Designing a minibinder for a Campylobacterota TRX domain protein

A loop tryptophan is the landmark of this site on the spermatogenesis-associated protein 20-like TRX domain-containing protein from Campylobacterota. Beside it lie a helix with acidic and nonpolar side chains, strands and further loops.

Target: MGTYLYDFDEEIVKQKSVKFEGFEKALQRAKKEDKIIMIEAMSRTCHFCRKMEREVMIDTEVIRAIERDFIPVSIDISTHALPLGLKAELTPSFIFIDKYGNVLGNIPGAWGKQDFLALLKEAKEAAKSKKAKK

Starting binder: QFRRYHVRRLLRAAREEGSPAEAALVRRLSDDEIFARLQAFARRQPGEVDGDELMREFFRDLLAIARRRQ

Backbone model:
């Protein structure tokens, strides 16, 4: 489960066709586990993406928060298209999609630990608001 | 839905980069206008971005707009 963050990993980035297969499985897992899909739109040359990986995504509190409520997916947008016709030209960008396939938001930028944890909380709140209205 | 997140980050940038008077000018913009302008601003940025730097640059852009409305 935690392999997306740390060993997220040159192999996934090198597999140019993986993006859509990952999303379909992520959506099924999101439904089964009652979780939110979190797509990191990134690229291999993005130094802020690497900085966030090394400083934030390896943090035990962050990993635990992601594993609790999210299905993480990483997509190299320099080589692969985003699912659902989504667009992101900034890296990193964090795209949140609920288990029903509704896009909750697209938040650009590399963030420090506290801001990223706050972003995760906002995504959970957004997912609850969508669910309540259905 | 992420409006509160963005507004809080913007207000922090305003406190760190601007004077109290400058921060007050930016706060006169509604949350809806701030959010709409952030989306447009982000589309104009280069391909990789630090979030704090994005908010600082956005604050400066908003400040220019707010001054023209005085």
């Amino acid at each position: 489960m935690g392999t997306y963050l740390y060993d997220f990993d040159e192999e996934i980035v090198k597999q140019k066709s993986v993006k859509f297969e990952g999303f379909e499985k992520a959506l099924q897992r999101a439904k089964k586990e009652d979780k939110i899909i979190m797509i990191e739109a990134m690229s291999r040359t993005c130094h802020f993406c690497r900085k966030m990986e090394r400083e934030v995504m390896i943090d035990t509190e962050v990993i635990r928060a992601i594993e609790r409520d999210f299905i993480p997916v990483s997509i190299d947008i320099s080589t692969h298209a985003l699912p659902l016709g989504l667009k992101a030209e900034l890296t990193p960008s964090f795209i949140f999609i609920d288990k029903y396939g509704n896009v909750l938001g697209n938040i650009p930028g590399a963030w420090g630990k506290q801001d990223f944890l706050a972003l995760l909380k906002e995504a959970k709140e957004a997912a609850k608001s969508k669910k309540a209205k259905k | 839905q992420f409006r509160r997140y963005h507004v809080r980050r913007l207000l922090r940038a305003a406190r760190e980069e601007g004077s109290p008077a400058e921060a007050a000018l930016v706060r006169r913009l509604s949350d809806d206008e701030i959010f709409a302008r952030l989306q447009a601003f982000a589309r104009r940025q280069p391909g990789e971005v630090d979030g704090d730097e994005l908010m600082r640059e956005f604050f400066r852009d908003l400040l220019a707009i707010a001054r023209r409305r005085q």

Every structure and verdict here comes from computation, with nothing measured in an assay. Substitutions are always in the binder, and each mutant is compared with the baseline, the best design up to that point.

1. What does Y5->W/R8->H/G51->A do? Result: It is predicted to be severely damaging. In the baseline's helix 1, Y5 lies against target W111, D115, A118, L119 and E122, and R8 pairs with target E122. G51 in helix 4 makes a backbone hydrogen bond to target A110. The mutant has no reliable placement, so added bulk and lost charge are both only suspects.

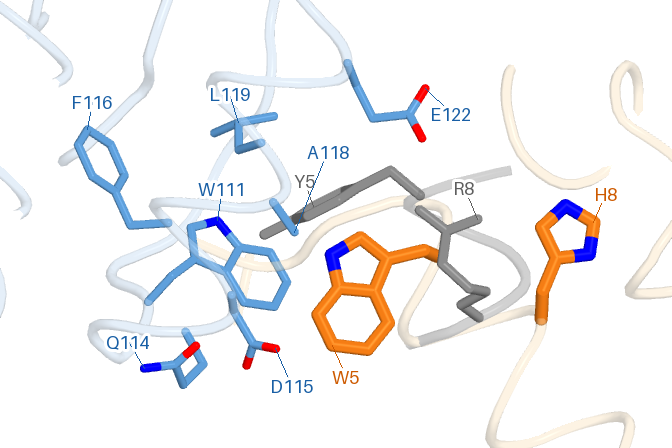
Y5->W/R8->H on the baseline pose near target W111, D115 and E122, with old side chains gray, new ones orange and target residues blue. Each close-up shows one of several predicted models, with close polar atoms joined by dashes; some don't hold up in repeat predictions, and the text doesn't count them.

2. How does Y5->V/R12->H fare? Result: The pair is predicted to be damaging. Valine offers less surface than the Y5 ring, and mostly neutral histidine is a poor replacement in R12's salt bridge to target D115. Either could matter, but the modelled complex is too uncertain to say.

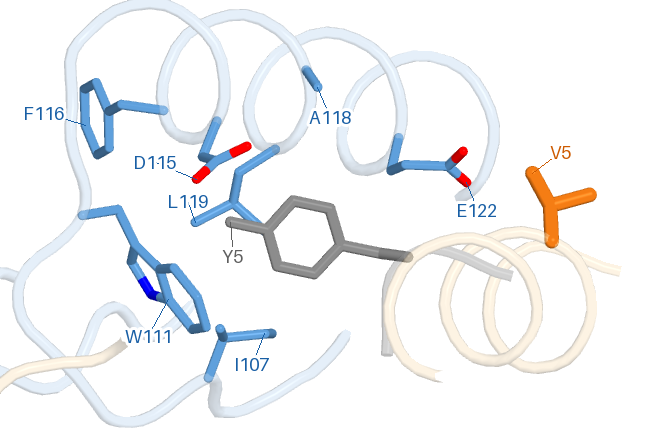
Y5->V on the baseline pose near target W111, A118 and L119.

3. What follows from E48->K/D52->H/L54->Q? Result: Heavy damage is predicted, with no dependable binding arrangement. The binder's loop residue E48 hydrogen-bonds to the backbone of target H47 and F48, an acceptor role lysine cannot fill. In helix 4, glutamine makes L54's contact with target P108 polar. These costs may outweigh removing the D52 charge near target D115.

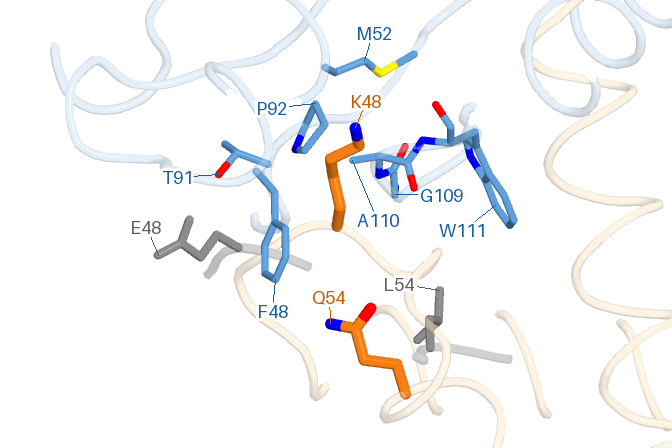
E48->K/L54->Q on the baseline pose near target F48, T91 and A110.

4. What is the effect of R4->D/V49->I? Result: It is predicted to be damaging. I49 keeps valine's contact with target L90 and its backbone bonds to target T91 and A110. D4 in helix 1 loses arginine's salt bridge to target E122, making the charge reversal the likelier cause.

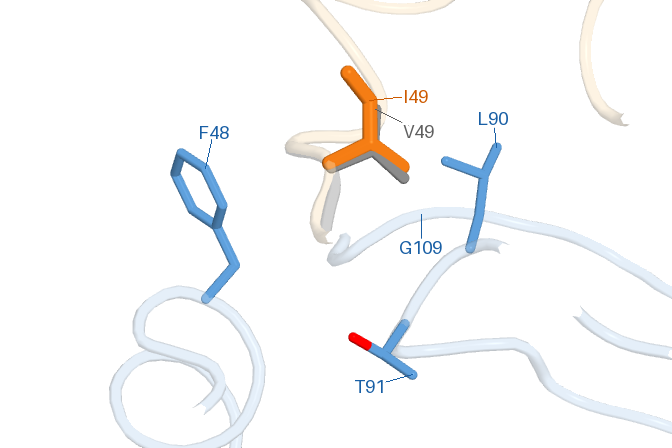
V49->I beside target F48, L90 and T91.

5. And P46->A/E48->I? Result: This mutant is predicted to be strongly damaging and cannot be placed with confidence. P46 only grazes target L90, though it may stiffen the binder's loop. Isoleucine cannot accept E48's hydrogen bonds from the target backbone, a plausible loss shared with mutant 3.

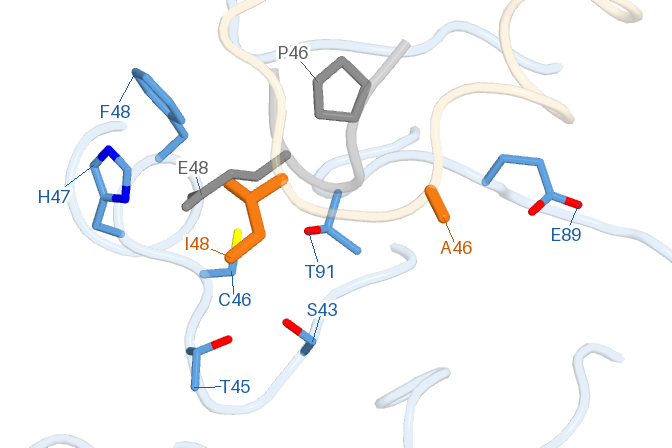
P46->A/E48->I beside target C46, H47, F48 and E89.

6. How does Y5->F/V49->I compare? Result: It is predicted to be highly advantageous and becomes the baseline. F5 keeps contact with target W111, A118 and L119, trading tyrosine's hydrogen bond to target D115 for one from its own backbone to target E122. I49 keeps valine's partners. A ring without a hydroxyl may suit this largely nonpolar patch, although neither substitution is tested alone.

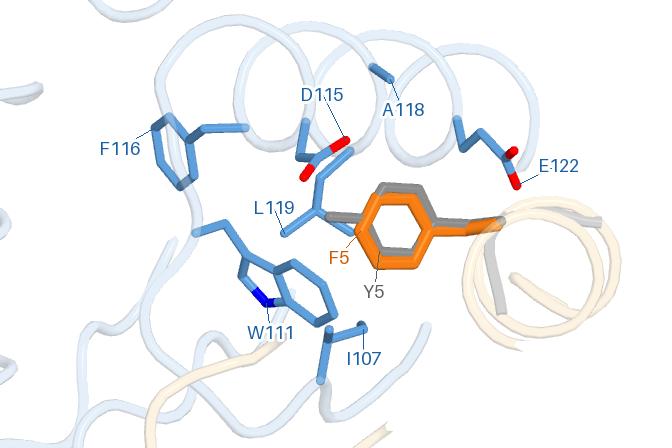
Y5->F among target I107, W111, A118 and L119.

7. What does R4->D/F5->L bring? Result: The prediction is severely damaging. R4, paired with target E125 in this baseline, again gives way to an aspartate with no lasting contact. L5 still reaches target W111, A118 and L119, but may fill the space less well than a flat ring.

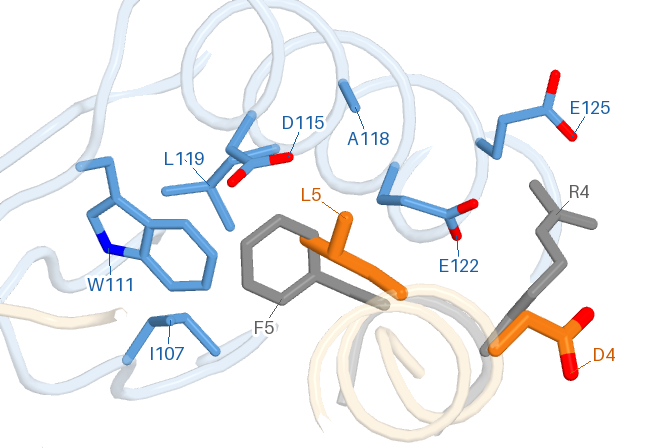
R4->D/F5->L near target W111, L119, E122 and E125.

8. Where does Q1->S/E48->D/D52->P lead? Result: It is predicted to be advantageous, and all three substitutions carry forward. D48 preserves the hydrogen bonds to the backbone of target H47 and F48. P52 removes a negative charge near target D115 and rests on target W111, a plausible source of the gain. S1 gives up glutamine's contact with target L104.

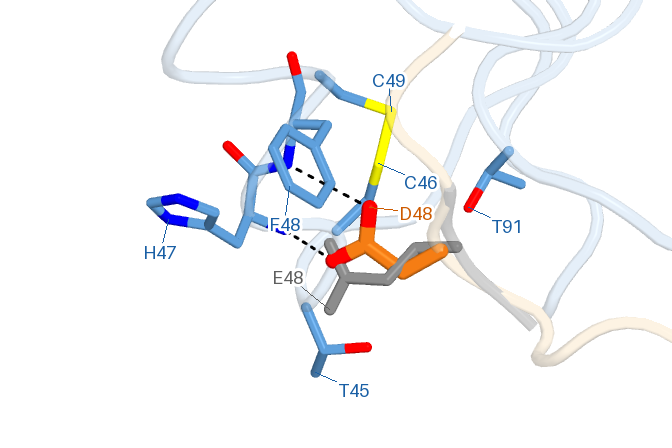
E48->D beside target C46, H47 and F48.

9. What about F2->L/R9->M? Result: The pair is predicted to be tolerated, leaving the baseline unchanged. In the binder's opening loop, L2 retains most of phenylalanine's partners, including target F96 and L104, but loses I107 and L119. M9 in helix 1 stays on target W111 without the salt bridge to D115. A regained bridge from binder R8 to target E122 may compensate.

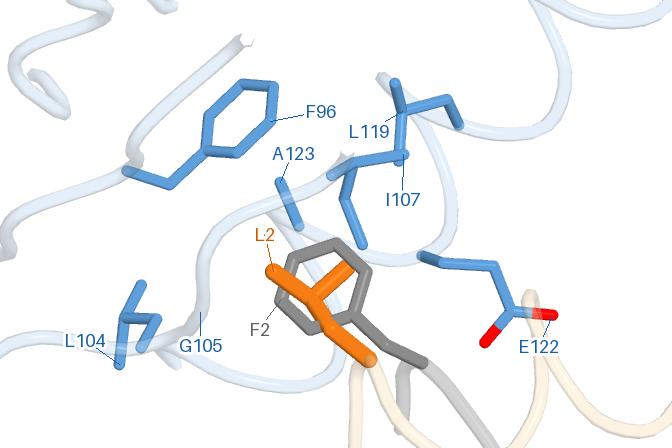
F2->L among target F96, L104, I107 and L119.

10. How does Q45->I/P46->G perform? Result: It is predicted to be advantageous and is adopted. I45 in helix 3 puts a nonpolar side chain where glutamine met target L90, while G46 only brushes target E89 and L90. Binder L38 now reaches target P108, and binder A42 meets target E89 and L90, suggesting that the helix settles closer.

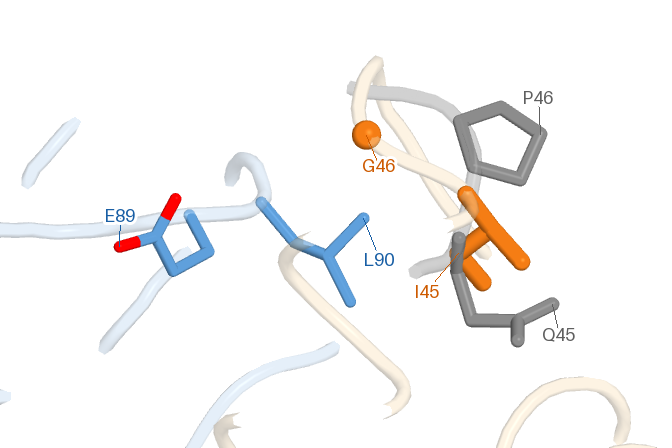
Q45->I/P46->G beside target E89 and L90.

11. What comes of F5->V/G47->L/D48->S? Result: It is predicted to be very damaging, and no trustworthy complex emerges. Valine removes the ring lying on target W111, leucine may strain the loop where G47 bonds to the backbone of target T91, and serine removes the carboxylate beside target H47. Their shares cannot be separated.

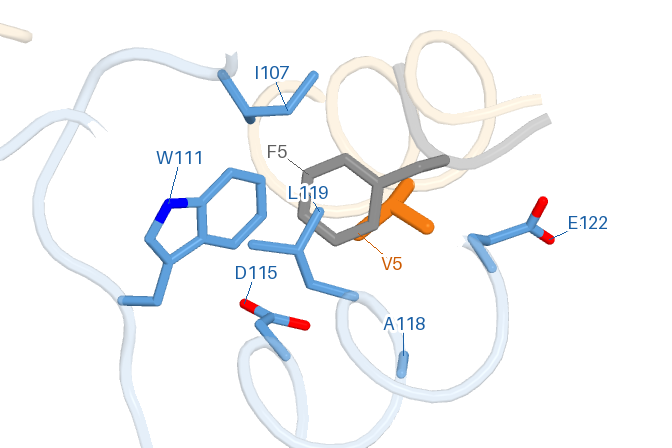
F5->V on the baseline pose near target I107, W111 and L119.

12. What does L29->F/D50->S/R68->A change? Result: It is predicted to be damaging. Binder positions 29 and 68 stay clear of the target, and loop residue S50 touches target F48 as aspartate did. Binder R4, L38 and A42 each lose a contact, but the local interactions do not explain why.

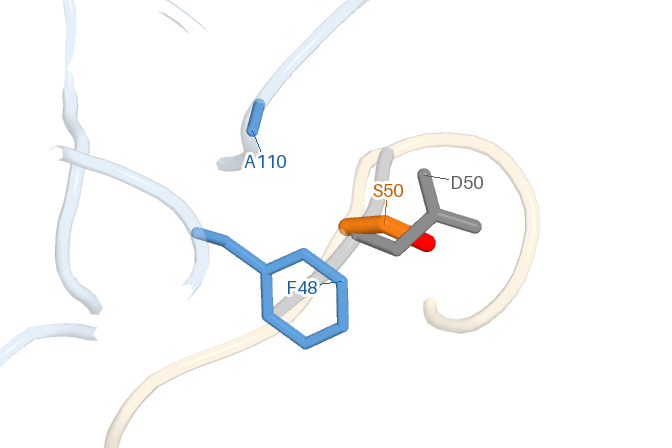
D50->S beside target F48 and A110.

13. And R9->M/D50->S? Result: This pair is also predicted to be damaging. M9 touches target W111 and D115 but cannot form the salt bridge, while S50 stays on target F48. Since R9->M was tolerated in mutant 9 and D50->S recurs from mutant 12, suspicion leans toward the serine.

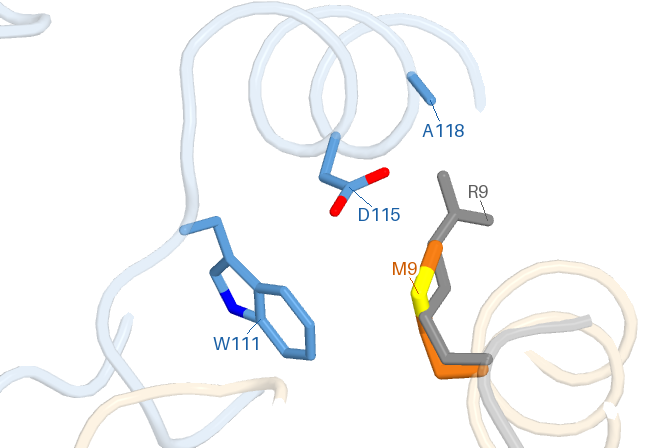
R9->M beside target W111, D115 and A118.

14. How does R12->H/D50->F turn out? Result: Severe damage is predicted. As in mutant 2, histidine replaces a salt-bridge partner of target D115, and phenylalanine may crowd the binder's loop against target F48. With the placement uncertain, both explanations remain tentative.

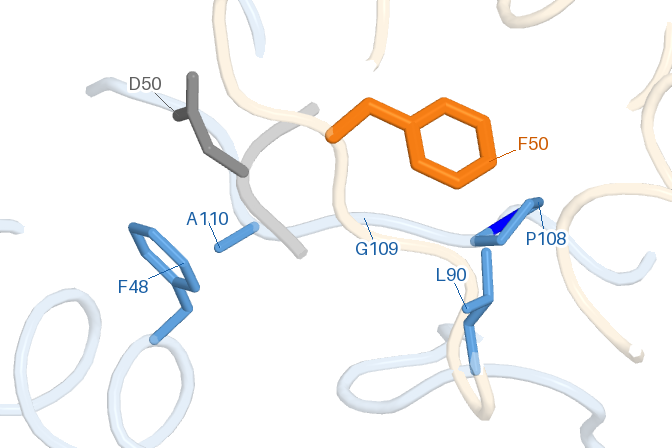
D50->F on the baseline pose near target F48, L90 and A110.

15. What is the outcome of R4->F/I45->L? Result: It is predicted to be damaging. F4 loses the salt bridge to target E122 and hardly reaches that residue. L45 only skims target L90, where isoleucine sat firmly, so side-chain shape may matter as well as nonpolar character.

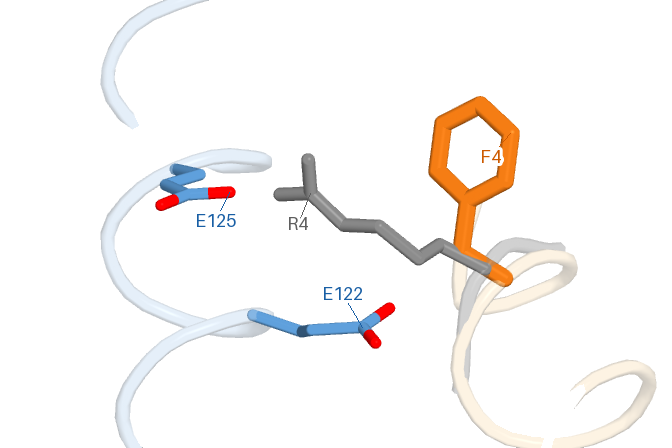
R4->F beside target E122 and E125.

16. What happens with I45->S/M55->Q? Result: The mutant is predicted to be greatly damaging, with no convincing position on the target. I45 covers target L90, and M55 in helix 4 lies on target W111. Making both polar probably weakens two hydrophobic contacts at once.

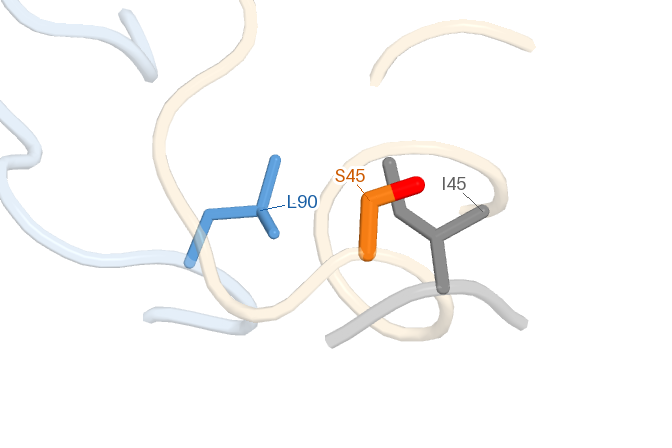
I45->S on the baseline pose beside target L90.

17. How does R9->D/L38->F fare? Result: It is predicted to be severely damaging. F38 in helix 3 keeps leucine's contact with target P108. D9 still touches target W111 but sets a negative charge beside target D115, and binder R4 loses its bridge to target E122. Repulsion is a likely contributor, since neutral methionine here accompanied milder outcomes.

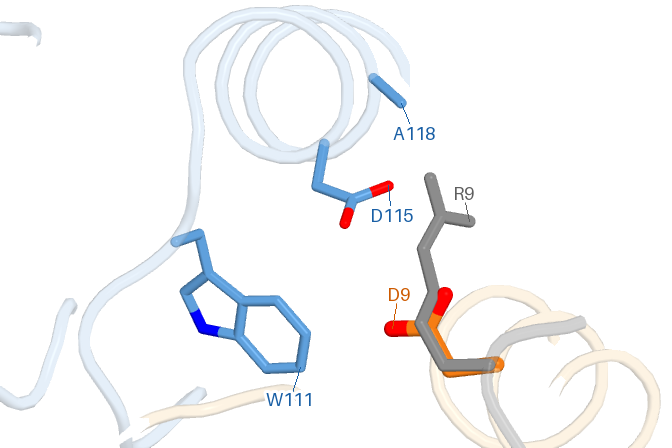
R9->D beside target W111, D115 and A118.

The best design is mutant 10, which carries Q1->S/Y5->F/Q45->I/P46->G/E48->D/V49->I/D52->P. It has a confidently modelled interface and is predicted to be far better than the start.

Final binder: SFRRFHVRRLLRAAREEGSPAEAALVRRLSDDEIFARLQAFARRIGGDIDGPELMREFFRDLLAIARRRQ

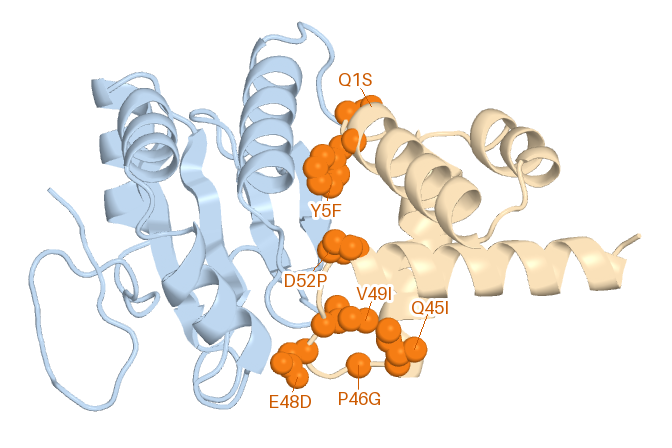
The final complex, with the target pale blue, the binder pale orange and side chains that differ from the start as orange spheres.

For this target, the predictions favor nonpolar coverage flanked by matched charges. Binder F5 covers target I107, W111, A118 and L119, with P52 and M55 also on W111. Binder F2 lies against the target's strands and helix, though leucine is tolerated there in one pairing. Binder I45, I49 and L54 cover target L90, and L38 and L54 meet target P108.

Arginines at binder positions 4, 9 and 12 complement the target's acidic helix. The favored binder loop has an acid at 48 for the backbone of target H47 and F48, keeps D50, and uses G47, I49 and the adjoining G51 for backbone bonds to target T91 and A110.

The predictions argue against acids at binder positions 4 and 9, tryptophan or aliphatic residues at 5, loss of the acids at 48 and 50, larger residues replacing G47 or G51, and polar replacements for I45, L54 or M55. Because every mutant combines substitutions, these preferences are inferences.